A glutamate on an exposed strand, with an isoleucine, two valines and an arginine nearby, is the landmark of this site on the double-stranded RNA-binding domain of Bartonella bacilliformis ribonuclease 3. The binder is a 124-residue nanobody.

Target: DAKTELQEWAHTQNGVQPQYRVIKRCGLDHDPVFVVEVSVPGFVSEVGEGGSKRHAERAAAEKILRREGM

Starting nanobody: AVQLQASGGGFVQPGGSLRLSCAASGFTFSSFSMGWFRQAPGKEREFVSYILPGGDTTYYEDSVKGRFTISRDNSKNTVYLQMNSLRAEDTATYYCAAMGVVRVGGSYEPTDYWGQGTQVTVSS

Predicted structure:
Amino acid sequence: DAKTELQEWAHTQNGVQPQYRVIKRCGLDHDPVFVVEVSVPGFVSEVGEGGSKRHAERAAAEKILRREGM
Amino acid sequence: AVQLQASGGGFVQPGGSLRLSCAASGFTFSSFSMGWFRQAPGKEREFVSYILPGGDTTYYEDSVKGRFTISRDNSKNTVYLQMNSLRAEDTATYYCAAMGVVRVGGSYEPTDYWGQGTQVTVSS
């Protein structure tokens, strides 16, 4: 799971934790779109999108991991 | 002390343009995401636009997409909102906000800072 991997990676960097923030929620009630920003102190944040908060968070975490060569 | 000073509001006719500025101090501006929000009388505050610390990633509420442009200048600690093709429904108080994390003792804590707002009125 990308969120778990990011948490472990962030810990090895400086003992920091990823922070997730919902930027916006849009779409229809039965078909929502969540946009989530993940911040790791000391690193540039990333954004993910998904049909649920959890899916958007995973997408954001995957982007940081891919950017950092994980 | 943290300050977010929004300016550039005013009266404008439909179809007109305004540029809002928000000058920041008291925190590491380049590490925070910046956003614009608005609130019309009798309505809840709503998201308008958001820009990540690097400046390359931006988001917009659907109703303003194509008309509004968010940008930031990290050397001047300032975020901007260029508002074109203004409509009556854009009338609101516009607030800038800074969203990020700050170091408190030995840990990082999520933190939001909010400005005072600037009034935009679009009327014939």

All structures and binding changes here are computed predictions, with no measurement behind them. Numbering runs sequentially along each chain, without an antibody scheme.

At the start, binder S33 and Y50 hydrogen bond to that glutamate, target E37. The framework meets target I23 and K24, CDR2 covers V35 and V47, and CDR3 lies across V16, Q19, R21 and P41. Each step mutates the template, meaning the best nanobody so far.

### Step 1: V101I/D112L

V101I/D112L ranks worse than the starting template. In CDR3, V101 rests against target Q19 and P41, while D112 forms a salt bridge with target R21. Leucine cannot keep that charge pair, and isoleucine adds bulk. Either could matter, but the variant has no reliable pose to inspect.

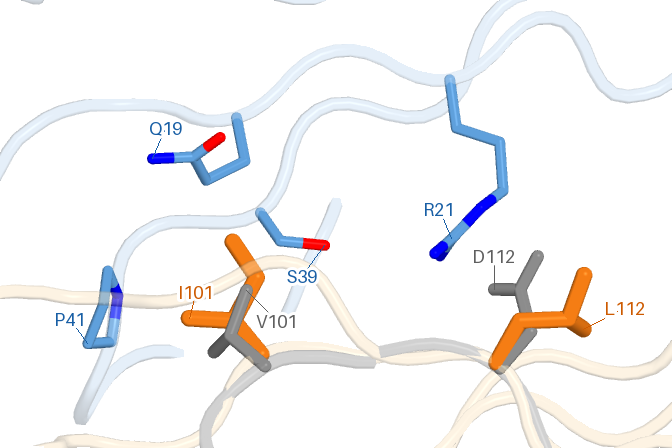
V101I/D112L laid onto the template's pose near target Q19, R21 and P41, with old side chains gray, new ones orange and target residues blue. These views use one predicted model apiece and draw its polar contacts as dashes; the text follows the consensus of the predictions, so the two can differ.

### Step 2: P110N/T111N

P110N/T111N is predicted to be tolerated, without a gain, so the template stays. Binder position 110 trades packing on target Q19 for contact with R21 and a hydrogen bond to the Y20 backbone. Position 111 only grazes R21 either way. The new bond may just repay the cost of taking an amide out of water.

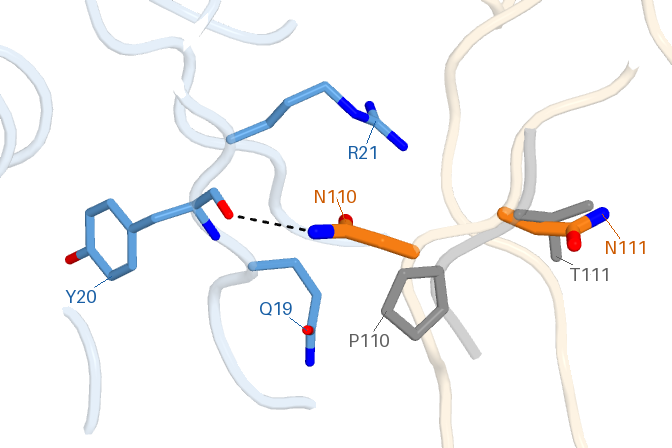
P110N/T111N beside target Q19, Y20 and R21.

### Step 3: Y108G/T111V

The predicted effect of Y108G/T111V is strongly negative. Glycine removes the CDR3 ring covering target V16 and P41 and probably loosens the loop. T111 makes little contact, so the ring is the likelier cause, though the mutations are not separated and the variant cannot be placed with confidence.

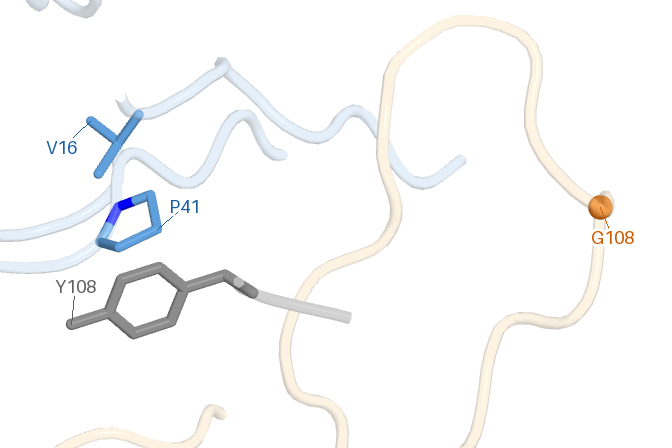
Y108G laid onto the template's pose, with target V16 and P41.

### Step 4: Y50E/P110W

Y50E/P110W ranks worse and is dropped. Y50 in CDR2 lies against target I23 and hydrogen bonds to E37, so a glutamate there would face a like charge. Tryptophan may also crowd the spot where P110 meets target Q19. With the new pose uncertain, both explanations are inferences.

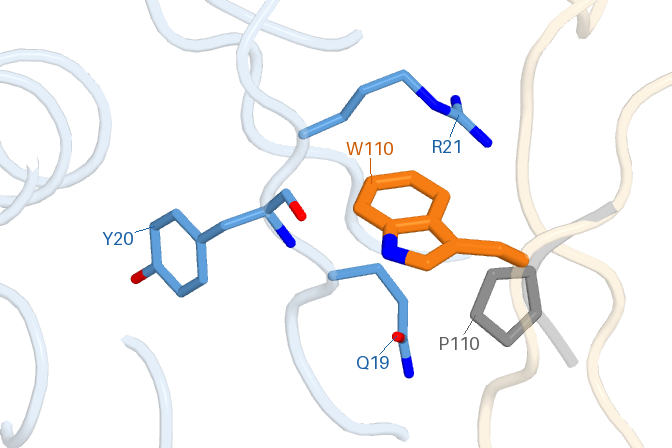
P110W overlaid on the template's pose near target Q19, Y20 and R21.

### Step 5: Y108F

Y108F leaves the ranking about level and is not kept. Phenylalanine covers target V16 and P41 just as tyrosine does, which suggests that the hydroxyl contributes little on this nonpolar patch.

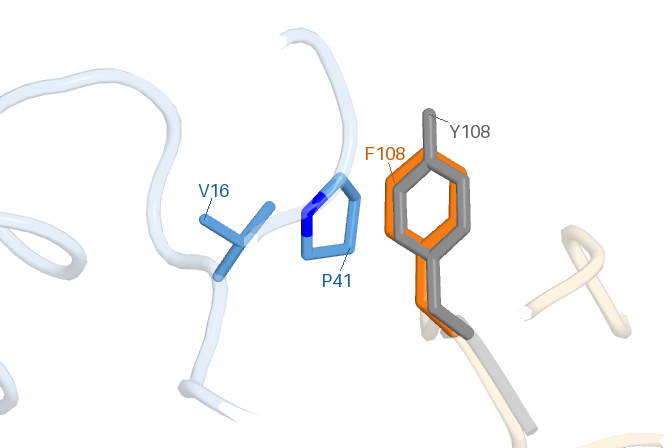
Y108F next to target V16 and P41.

### Step 6: V101L/P110L

V101L/P110L is predicted to be advantageous and becomes the template. Binder L101 keeps target Q19 and P41 and extends to S39 and V40, while L110 sits against Q19 as proline did. The longer reach could help, but so could replacing a rigid proline with a more adaptable nonpolar residue. This step cannot tell them apart.

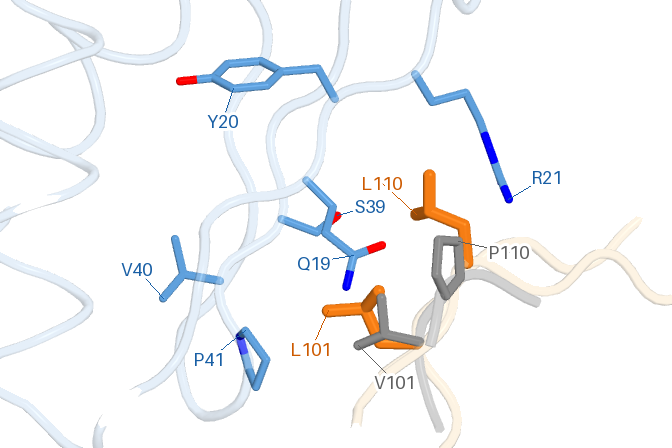
V101L/P110L with target Q19 to R21 and S39 to P41.

### Step 7: S33N/L110K

S33N/L110K ranks far worse than the new template. S33 in CDR1 gives target E37 a hydrogen bond that the larger asparagine may be unable to reproduce. Lysine replaces a nonpolar contact on target Q19 and could bring positive charge near R21. No dependable pose emerges to settle the cause.

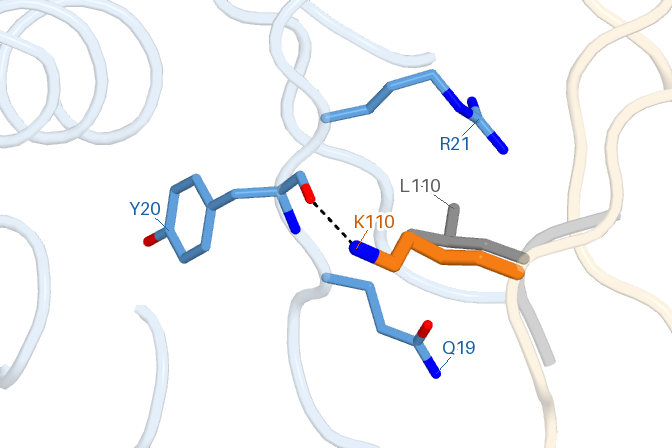
L110K near target Q19, Y20 and R21.

### Step 8: L52W/Y108T

L52W/Y108T is predicted to be severely damaging. In the template, binder L52 lies on target E46 and V47, and binder Y108 covers P41 while making a backbone hydrogen bond to Q19. Tryptophan may be too large for the first spot and threonine too short for the second, although the variant's placement is unresolved.

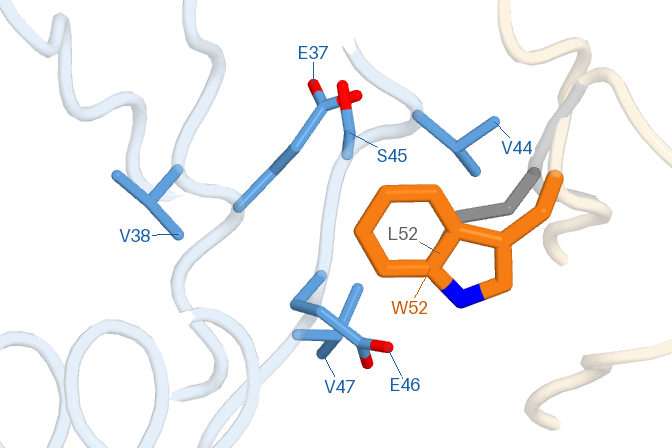
L52W among target E37, V38 and V44 to V47.

### Step 9: Y59L/Y108F

For Y59L/Y108F the predicted effect is strongly positive, and both mutations join the template. In CDR2, Y59 contacts target V35 and V47, whereas L59 contacts I23 and V35. Binder F108 retains the P41 contact and the backbone bond to Q19.

Since Y108F alone is neutral in step 5, Y59L is the likelier source of the gain, though that comparison uses an earlier template. A compact aliphatic side chain plausibly fits among these branched residues better than a phenol does.

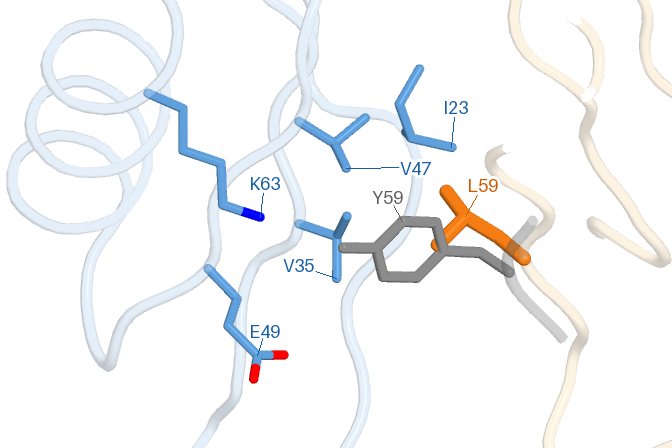
Y59L with target I23, V35 and V47.

### Step 10: S33R/Y50F

S33R/Y50F ranks far worse. It removes both binder hydroxyls that hydrogen bond to target E37, and no trustworthy pose results. Arginine could pair with glutamate in principle, but it may be too long for a place occupied by serine. Phenylalanine keeps the ring and has no donor to offer.

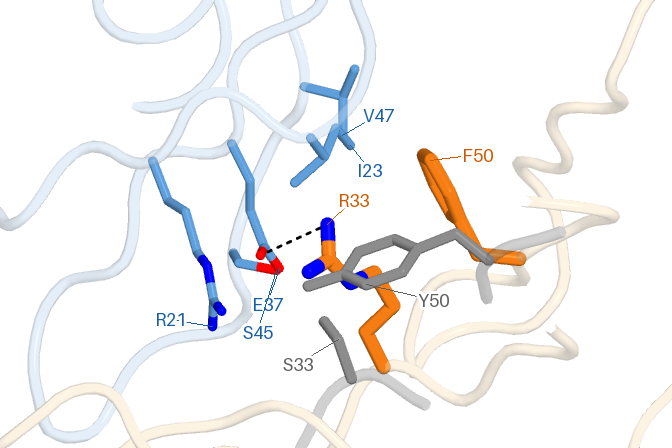
S33R/Y50F around target R21, I23 and E37.

### Step 11: Y50R/L110N

Y50R/L110N has a large negative predicted effect. Binder R50 still touches target I23 and forms a salt bridge with E37, but it also sits close to the positive R21. N110 contacts R21 in place of Q19. Elsewhere, binder L52 gains contact with E37 and binder D62 pairs with target K24.

Repulsion from R21, loss of the ring or loss of the leucine may outweigh these additions. When placing a charge, check its partner's neighbors too.

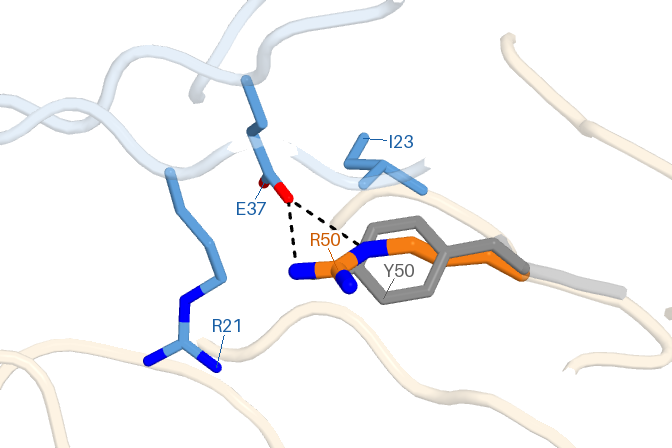
Y50R beside target R21, I23 and E37.

### Step 12: L59Y/M99R

L59Y/M99R is predicted to be highly damaging. The restored tyrosine returns to target V35 and V47, giving up I23. In CDR3, the neutral methionine lying against target R21 becomes an arginine, putting like charges together, and binder L110 loses its Q19 contact. Both mutations are plausible contributors.

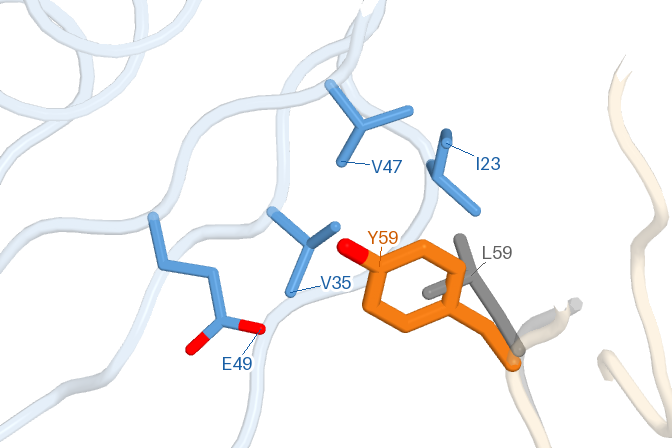
L59Y with target I23, V35, V47 and E49.

### Step 13: L101F/L110I

L101F/L110I ranks far below the template. Binder F101 keeps target S39 and P41 but loses Q19 and V40, while I110 still meets Q19. Binder F108 also loses its backbone bond to Q19, although L52 picks up target S45. The changed shapes may keep CDR3 from settling against the strand, even though both residues remain hydrophobic.

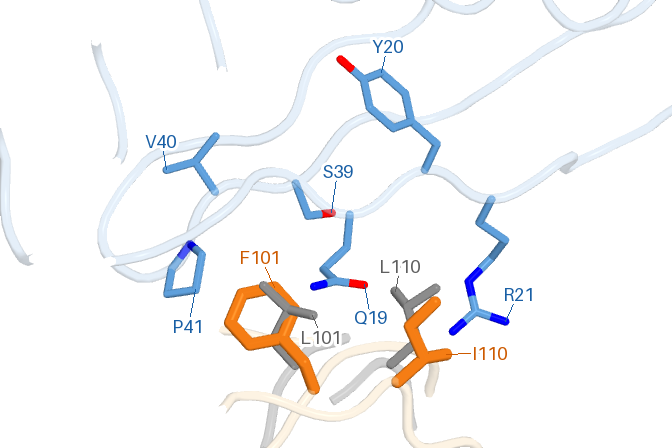
L101F/L110I near target Q19, S39, V40 and P41.

### Step 14: L101V

L101V is predicted to be neutral, and the template keeps leucine. Valine holds target Q19 and P41 but gives up S39 and V40, while binder G100 gains a backbone hydrogen bond to target R21. Either that bond compensates or the extra reach matters little. This hints that P110L supplies much of the gain in step 6, though the background differs.

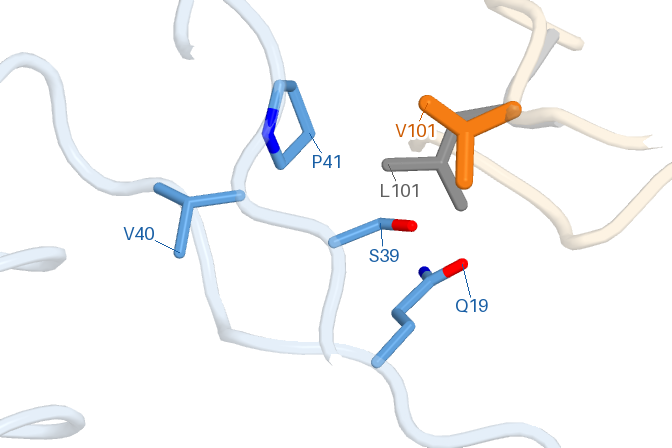
L101V with target Q19 and S39 to P41.

### Step 15: P53N

P53N ranks better and is carried forward. The CDR2 proline only brushes target E37 and S45. Asparagine hydrogen bonds to the backbone of target F43 and S45 and rests against V44, and binder L52 gains contact with E37. This mutation stands alone, so it earns the credit, probably because its amide can satisfy backbone groups in the target loop as proline cannot.

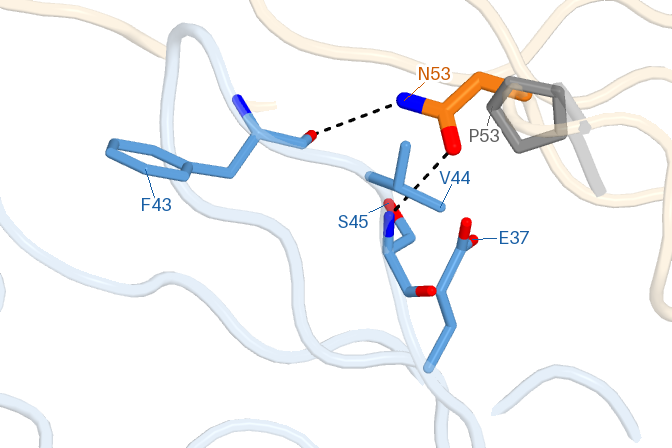
P53N beside target E37, F43, V44 and S45.

### Step 16: L52H

The predicted effect of L52H is strongly negative, so leucine stays. Binder L52 spreads over target E37, S45, E46 and V47, whereas histidine only skims E37, V44 and S45. Binder Y50 and T57 gain contact with V47, without rescuing the ranking. A flat, polar ring seems a poor substitute for leucine's close packing.

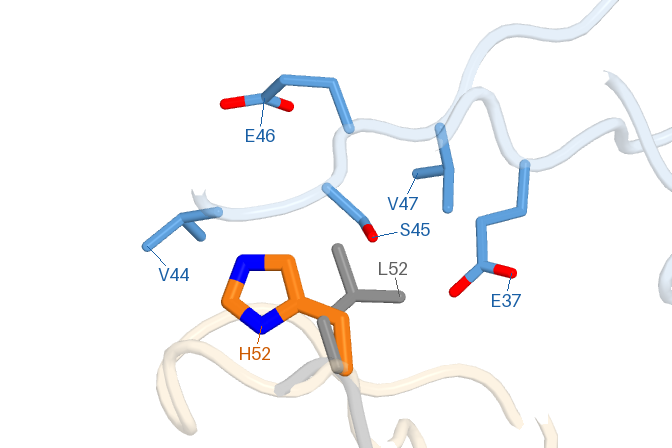
L52H among target E37 and V44 to V47.

### The resulting design

The best design is the template from step 15, carrying P53N/Y59L/V101L/Y108F/P110L. It ranks far better than the start, and its interface is predicted with confidence.

Final nanobody: AVQLQASGGGFVQPGGSLRLSCAASGFTFSSFSMGWFRQAPGKEREFVSYILNGGDTTLYEDSVKGRFTISRDNSKNTVYLQMNSLRAEDTATYYCAAMGLVRVGGSFELTDYWGQGTQVTVSS

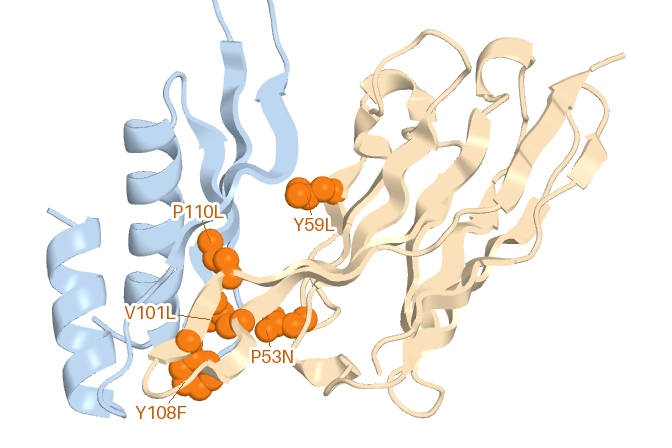
The whole final complex, with the target pale blue, the binder pale orange and side chains that differ from the start as orange spheres.

### What this target wants

The predictions favor neutral hydrogen bond donors at target E37, here binder S33 and Y50, surrounded by nonpolar packing. Every variant changing either one ranks worse, though each carries a second mutation. Leucine suits binder 52 over the strand around target V47, and apparently binder 59 beside I23. Asparagine at 53 engages the backbone of the adjacent target loop. Framework F47 and Y60 hold the edge at target K24, but are never varied.

In CDR3, the favored pattern is an aromatic ring at 108 over target P41, leucine or valine at 101, leucine at 110 against Q19, and an uncharged residue such as methionine at 99 beside R21.

The predictions argue against histidine at binder 52. With less certainty, because the mutations come in pairs, they also discourage positive charge near target R21, negative charge facing E37, bulky rings at binder 52 or 101, and removing the ring at 108.